# Mutating a minibinder against 3-dehydroquinate dehydratase

The target is 3-dehydroquinate dehydratase from Eubacteriales, an enzyme of the shikimate pathway. The site is an exposed strand with neighbouring loops and helices. A 67-residue minibinder pairs its second strand with the target's strand and lays its second helix alongside.

Target sequence: MGSIYVFHGVNIHLLGTREPEIYGKMTLEEINQKIRFMAEQNSQKVECRQTNHEGVMVDWITALNPDDFLIINPGAWTHSSYALFDAIKGVGVPALEVHLSNIYARETFRAHSVIAGSCMGQISGLGSDSYLLALAYALEFQRFRDHEGIKNEEDK

Starting binder: SEPIYYLVKEKYDEENDHFIVRVIPIEDAEDDDDDDEDFRRFSYDAAIEMIEEFLKEFVKRFFRRRR

Here is the predicted structure of the unmutated complex.
């Protein structure tokens, strides 16, 4: 059984530490703590990582396997990174794209996600709950995937 | 009192085989958003519950299609 990974992209480390009146007061570490707590309550392993380096993110994604589950907030790479699209699609890992704010209420160029086609879905506009809803999906998805694995073994 | 409401869009894009969940505080909504029949109005807690139900159904739909 694979693990759940939560990858935060460019500038996401600045949450809550700069301009909290604009971006909210919850820090990235506080968000990660909420994610870990919910995973622990469901007896699931989760790993949270953040990088400002696109190549590092590519390396992290390509080290995953199809049995894992990826939750990714690419930051600004949402609108530009075909490398992340190719990495996710090439690995074949189930992935959800998340955003804290409503990216579609900003400039029109921010309304397009380059990586959407490599992901199973997108959740935006709920702050930290965007991550928690994605995690709820991942937990249910992994439960169904484990049931499929048990069923296949029983067919022997 | 005056509860804060949110517009919630939940949509499955069959062509691209992925779901979209978008939430906009009602005070930030544009006129076009408010007229979009895919958006529905909820309090925050109601939005969370409804989205959780949507996501659970989508997981089931995913595995039914893998037959």
């Amino acid at each position: 059984m694979g693990s759940i990974y939560v990858f935060h992209g460019v500038n996401i480390h600045l949450l809550g530490t700069r301009e909290p009146e604009i971006y909210g007061k919850m820090t990235l570490e506080e968000i990660n703590q909420k994610i870990r707590f919910m995973a622990e309550q469901n007896s699931q392993k989760v790993e949270c990582r953040q990088t400002n380096h696109e190549g590092v993110m590519v390396d992290w994604i390509t080290a995953l396997n199809p049995d894992d589950f990826l939750i990714i907030n690419p930051g600004a790479w949402t609108h530009s990174s075909y490398a992340l699209f190719d990495a996710i699609k090439g690995v074949g890992v189930p992935a959800l794209e998340v955003h804290l704010s409503n990216i579609y209420a900003r400039e029109t160029f921010r309304a397009h996600s380059v990586i959407a086609g490599s992901c199973m879905g997108q959740i935006s506009g709920l702050g930290s709950d965007s991550y928690l809803l994605a995690l709820a999906y991942a937990l249910e998805f992994q439960r169904f995937r484990d049931h499929e694995g048990i069923k296949n073994e029983e067919d022997k | 009192s005056e509860p804060i409401y949110y517009l919630v869009k939940e949509k499955y894009d069959e062509e691209n085989d992925h779901f979209i969940v978008r939430v906009i505080p009602i005070e930030d909504a544009e006129d076009d958003d408010d007229d979009d029949e895919d958006f529905r109005r909820f309090s925050y807690d109601a939005a969370i519950e409804m989205i959780e139900e949507f996501l659970k159904e989508f997981v089931k739909r995913f595995f039914r299609r893998r037959r």

Nothing here is measured in a lab: every structure is computed, and every effect is a prediction. Each mutant is made from the running best and compared with it, beginning with the starting binder.

## The strand pairing and the helix beside it

The first mutation is I51F, in the binder's helix, where Ile51 rests against the target's Leu133. The verdict on this mutant is that it is predicted to bind far worse. The model cannot place it reliably on the target, so there are no new contacts to read. A rigid aromatic ring may be too bulky for the space that isoleucine fills.

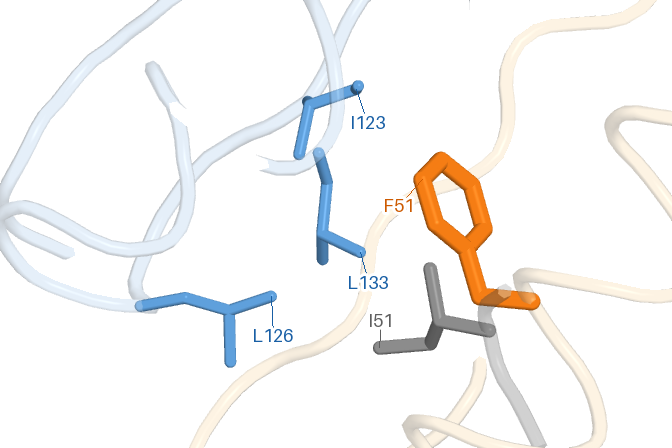
I51F near the target's Ile123, Leu126 and Leu133, with the old side chain gray, the new one orange and target residues blue. Dashes in these pictures mark polar contacts in a single prediction; the discussion ignores those that don't recur across predictions.

V23Q changes a binder strand residue that forms a backbone hydrogen bond with the target's Ser124 and lies against Gly125 and Leu126. The computed result is much weaker binding, with no dependable bound structure. Glutamine is longer and more polar than valine and has less preference for strands, so it probably suits this nonpolar contact poorly.

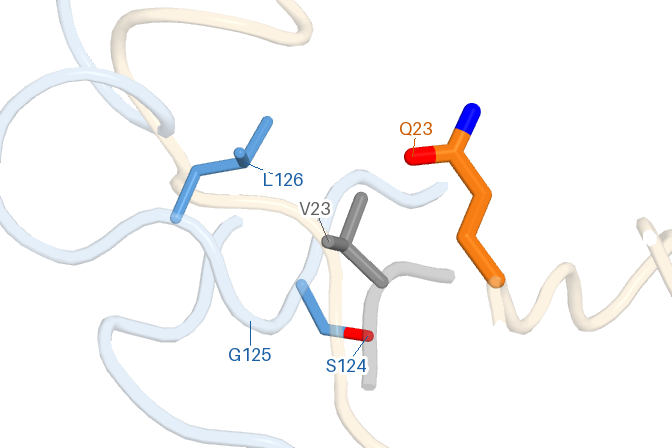
V23Q, laid onto the earlier design's pose, beside the target's Ser124, Gly125 and Leu126.

F19H, R22S and I48Y come together. In the binder's strand, Phe19 sits among the target's Leu96, Met120, Gly121, Ile123 and Tyr137, with backbone hydrogen bonds to Met120 and Gln122, while Arg22 touches and hydrogen-bonds to Tyr104. Ile48, in the helix, meets the target's Leu126, Asp129 and Leu133.

Against the target, this mutant is predicted to perform far worse than the running best, and its placement is uncertain. Three contact points change at once, so this result alone cannot assign blame.

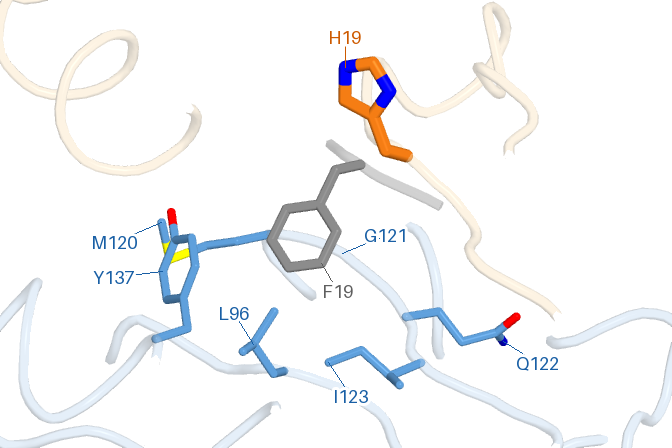
F19H among the target's Leu96, Met120, Gly121, Gln122, Ile123 and Tyr137.

## Around the target's Met120 and Phe141

The next mutant combines D17L, H18K and F62Y. In the binder's strand, Asp17 only grazes the target's Met120, and His18 lies against Met120 and Gly121. Phe62, in the helix, contacts the target's Met120 and Phe141. In terms of predicted binding, the mutant is superior, and all three mutations are carried forward as the new running best.

Leu17 stays marginal and Tyr62 keeps both neighbours. Lys18 still touches Met120 and now hydrogen-bonds to the backbone of the target's Gly117 and Cys119, while the binder's Tyr44 loses its bond to the backbone of Leu126. A lysine amine suits exposed carbonyl oxygens, which could explain the gain, but no mutation is isolated here.

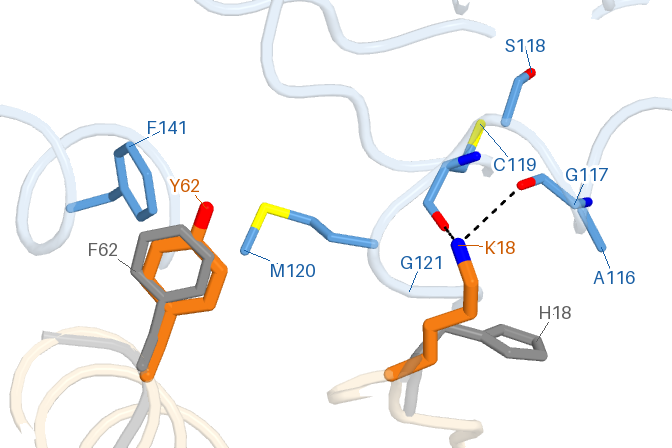
H18K and F62Y with the target's Ala116 through Gly121 and Phe141.

V21I, Y62E and F63W follow as a set. The binder's Val21 pairs through its backbone with the target's Gln122 and Ser124 and touches Ile123. Tyr62 contacts Met120 and Phe141, and Phe63, late in the helix, meets the target's Phe141, Phe144 and Arg145. Predicted affinity is lower than that of the running best.

Ile21 keeps valine's contacts. Trp63 adds a contact with the target's Glu148 and a hydrogen bond to the Phe141 backbone, while Glu62 loses touch with Phe141. A charge in place of a ring beside nonpolar residues is a plausible cost, though the effects cannot be separated.

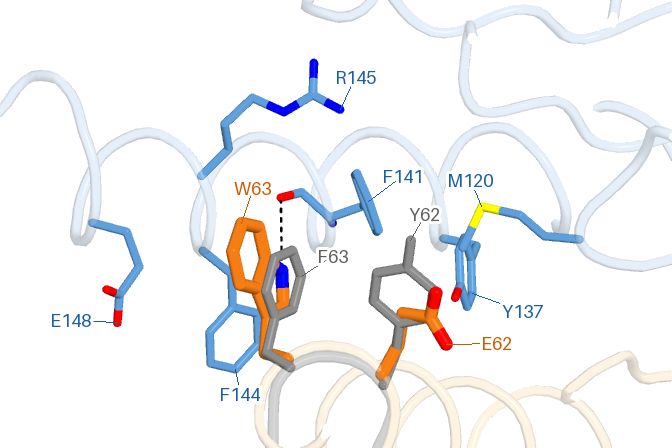
F63W and Y62E near the target's Met120, Tyr137, Phe141, Phe144, Arg145 and Glu148.

F63M alone replaces the binder ring that meets the target's Phe141, Phe144 and Arg145. The story with this mutant is that it is predicted to bind about the same, so Phe63 stays. Met63 reaches both phenylalanines but gives up Arg145. A flexible nonpolar chain apparently covers this patch adequately.

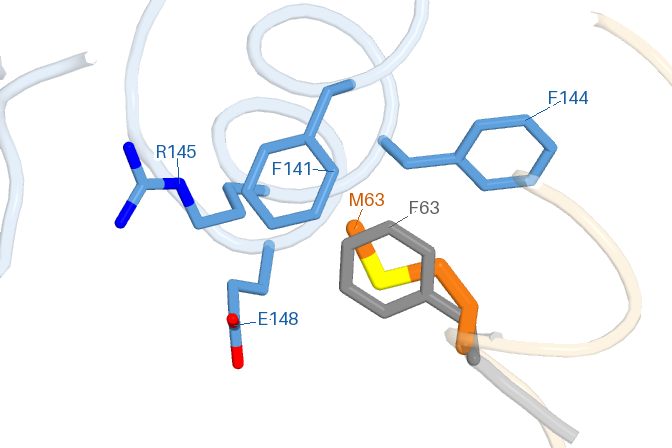
F63M beside the target's Phe141, Phe144, Arg145 and Glu148.

## Along the binder's strand and late helix

I24V shortens the binder strand residue that leans on the target's Asn102. The calculation gives weaker binding. Val24 only just reaches Asn102, which suggests that isoleucine's extra carbon supplies useful contact, even against a polar loop residue.

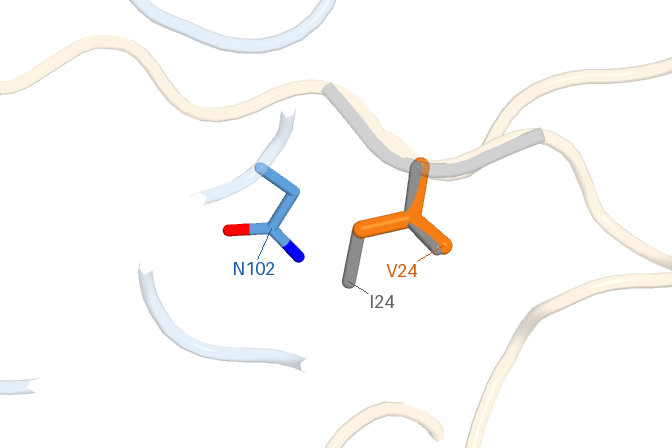
I24V next to the target's Asn102.

K18W replaces the binder lysine that touches the target's Met120 and bonds to the backbone of Gly117 and Cys119. This mutant is predicted to perform worse than the running best.

Trp18 keeps Met120 but makes neither hydrogen bond. Elsewhere in the binder, Tyr44 regains its bond to the target's Leu126, while Val21 loses contact with Ile123 and Ile24 with Asn102. Lysine's bonds probably matter, although the bulky ring may also disturb how the strand sits.

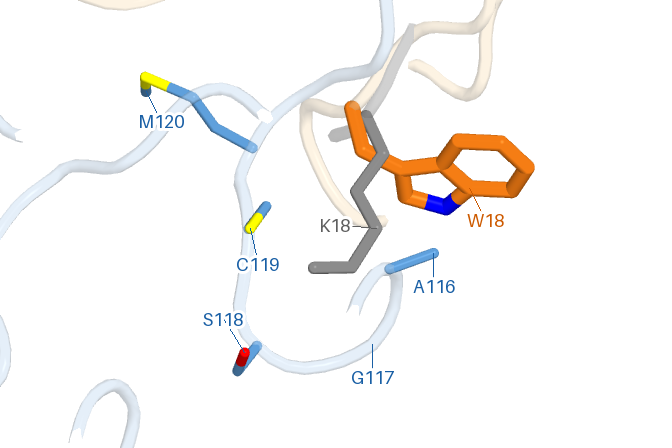
K18W beside the target's Ala116, Gly117, Ser118, Cys119 and Met120.

K60M alters a binder helix residue that lies against the target's Phe144. For binding, the prediction puts it on par with the running best, and Lys60 is kept. Met60 makes the same contact, so the target's ring probably uses the nonpolar length of either side chain, with little role for the charge.

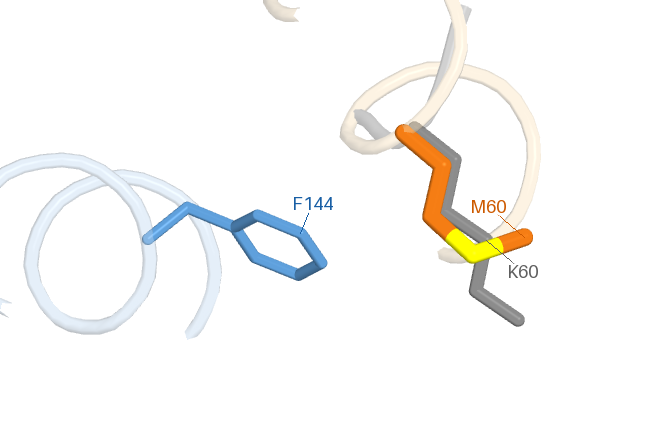
K60M next to the target's Phe144.

V21I now appears by itself, at the binder valine that pairs with the target's Gln122 and Ser124 and touches Ile123. Computed affinity is similar to that of the running best, which stays unchanged. Ile21 preserves all these contacts, as might be expected of another branched, strand-favoring residue. The earlier loss with V21I, Y62E and F63W therefore more likely comes from one or both helix mutations.

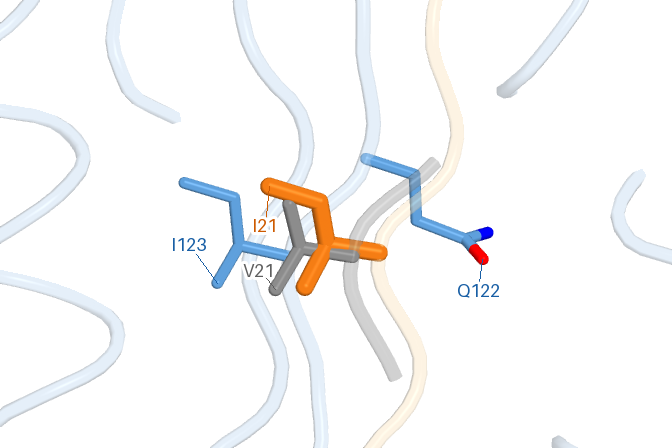
V21I with the target's Gln122 and Ile123.

R22K swaps one positive side chain for another in the binder's strand. In the running best, Arg22 rests against the target's Tyr104 without the hydrogen bond it had at the start. As for the result, the mutant is predicted to bind about equally well, and arginine stays. Lys22 leaves Tyr104 and only brushes the target's Ser124, so the tyrosine contact seems to contribute little.

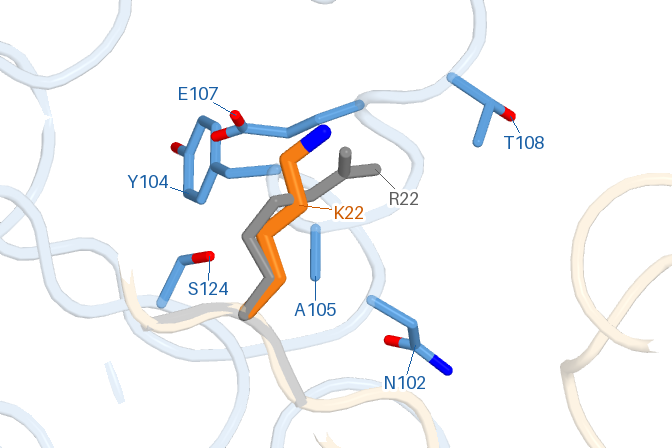
R22K near the target's Asn102, Tyr104, Glu107 and Ser124.

R22Y, I24K and F63H are made together. The binder's Arg22 touches the target's Tyr104, Ile24 touches Asn102, and Phe63 meets Phe141, Phe144 and Arg145. Computed binding for the trio is weaker.

Tyr22 keeps Tyr104, Lys24 scarcely contacts Asn102, and His63 retains the two phenylalanines without Arg145. The loosening at Asn102 echoes I24V and may contribute, as may a polar ring on the aromatic patch. Neither explanation is tested separately.

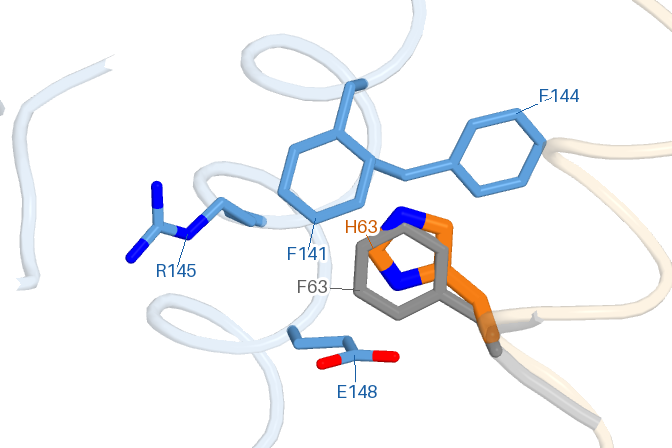
F63H beside the target's Phe141, Phe144, Arg145 and Glu148.

## The target's strand and neighbouring Tyr137

F19H is tried alone, on the binder ring surrounded by the target's Leu96, Met120, Gly121, Ile123 and Tyr137. In the prediction it performs far worse than the running best, and no trustworthy complex emerges. Histidine is smaller and more polar, and likely a poor match for this greasy pocket. This mutation could be enough to explain the earlier result for F19H, R22S and I48Y, leaving the other two unjudged.

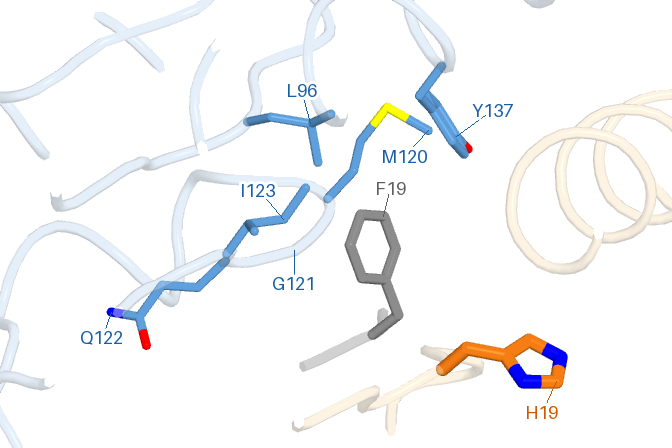
F19H with the target's Leu96, Met120 through Ile123, and Tyr137.

F19L puts an aliphatic side chain in place of the same pocket-filling phenylalanine. In terms of modelled binding, it is far inferior to the running best.

Leu19 keeps the backbone bonds to the target's Met120 and Gln122, and the binder's Tyr44 recovers its bond to Leu126, but of the pocket contacts only Tyr137 remains. Taken with histidine, this suggests that the pocket needs both the size and the nonpolar face of phenylalanine.

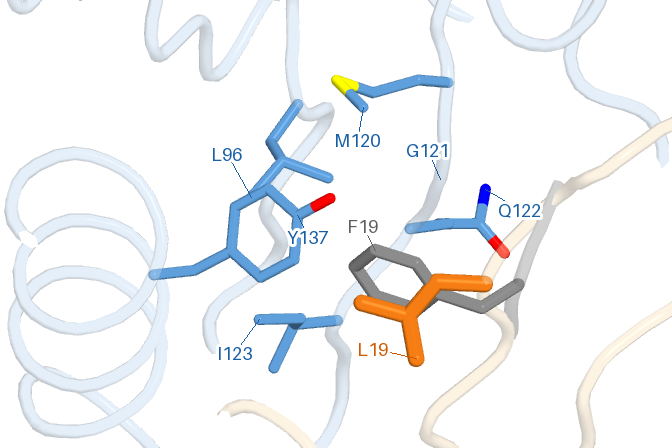
F19L among the target's Leu96, Met120 through Ile123, and Tyr137.

V23T exchanges a methyl for a hydroxyl on the binder valine that pairs with the target's Ser124 and touches Gly125 and Leu126. Predicted affinity is lower than for the running best.

Thr23 keeps the pairing and the Leu126 contact, and adds a hydrogen bond to the backbone of Gly125. That bond may not repay the cost of taking a hydroxyl out of water. Both polar replacements here lose ground, and the one shaped like valine loses less.

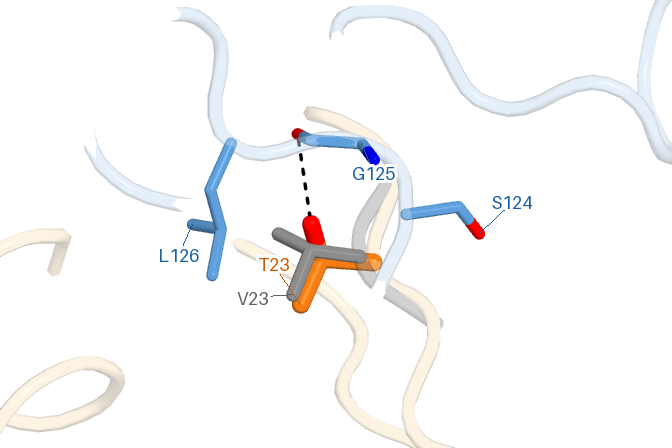
V23T beside the target's Ser124, Gly125 and Leu126.

F58S removes a ring from the binder's helix, where Phe58 lies against the target's Tyr137. The upshot is that the mutant is predicted to bind better, and it becomes the running best.

Ser58 hardly reaches Tyr137. The binder's Phe63 gains contact with the target's Glu148, while Ile48 and Glu52 lose theirs with Leu133. The helix may settle differently without the ring, but the contacts do not clearly explain the gain.

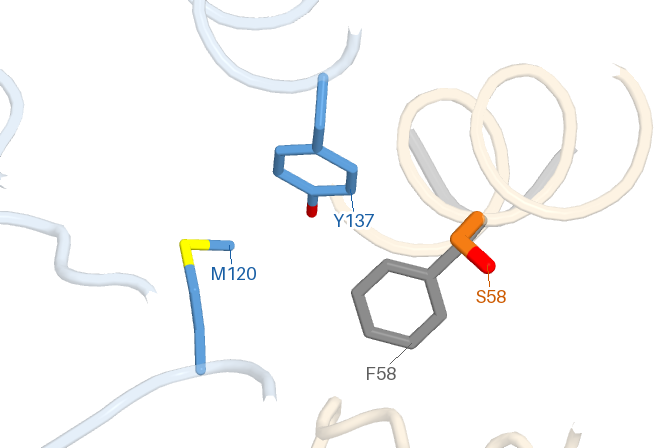
F58S near the target's Met120 and Tyr137.

## What this target wants from a binder

The overall best design carries D17L, H18K, F58S and F62Y. Its interface is modelled with confidence, and it is predicted to bind better than the starting binder.

Final binder: SEPIYYLVKEKYDEENLKFIVRVIPIEDAEDDDDDDEDFRRFSYDAAIEMIEEFLKESVKRYFRRRR

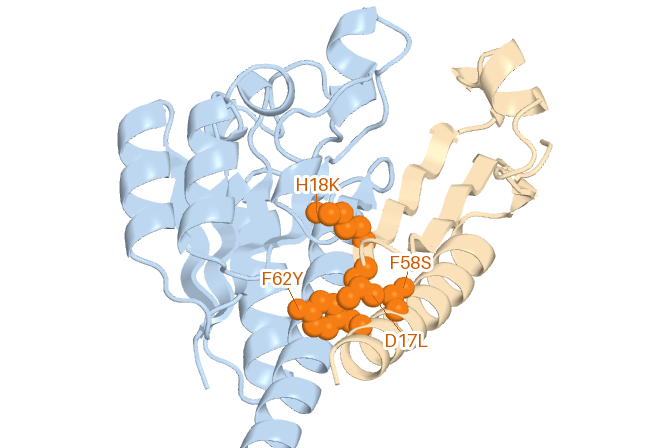
The final complex, with the target pale blue, the binder pale orange and the side chains that differ from the start as orange spheres.

The predictions favor a binder strand that pairs through positions 19, 21 and 23 with the target's Met120, Gln122 and Ser124. They favor phenylalanine at 19 to fill the pocket, valine or isoleucine at 21, and valine at 23. At the strand's ends, lysine at 18 reaches the target's backbone and isoleucine at 24 reaches Asn102. Position 22 accepts arginine or lysine.

On the binder's helix, they favor isoleucine over phenylalanine at 51 and serine over phenylalanine at 58. Position 60 takes lysine or methionine, and 63 takes phenylalanine or methionine. A ring at 62 appears to suit the target's Met120 and Phe141, though that position changes only alongside others. The binder's Tyr44, Ile48, Leu55 and Val59 also line the interface, but none is tested alone.

The predictions argue most strongly against histidine or leucine at 19, glutamine at 23 and phenylalanine at 51. They also disfavor tryptophan at 18, threonine at 23 and valine at 24. At this site, an added hydrogen bond does not by itself improve predicted binding, and a close nonpolar fit along the paired strand seems the thing to protect.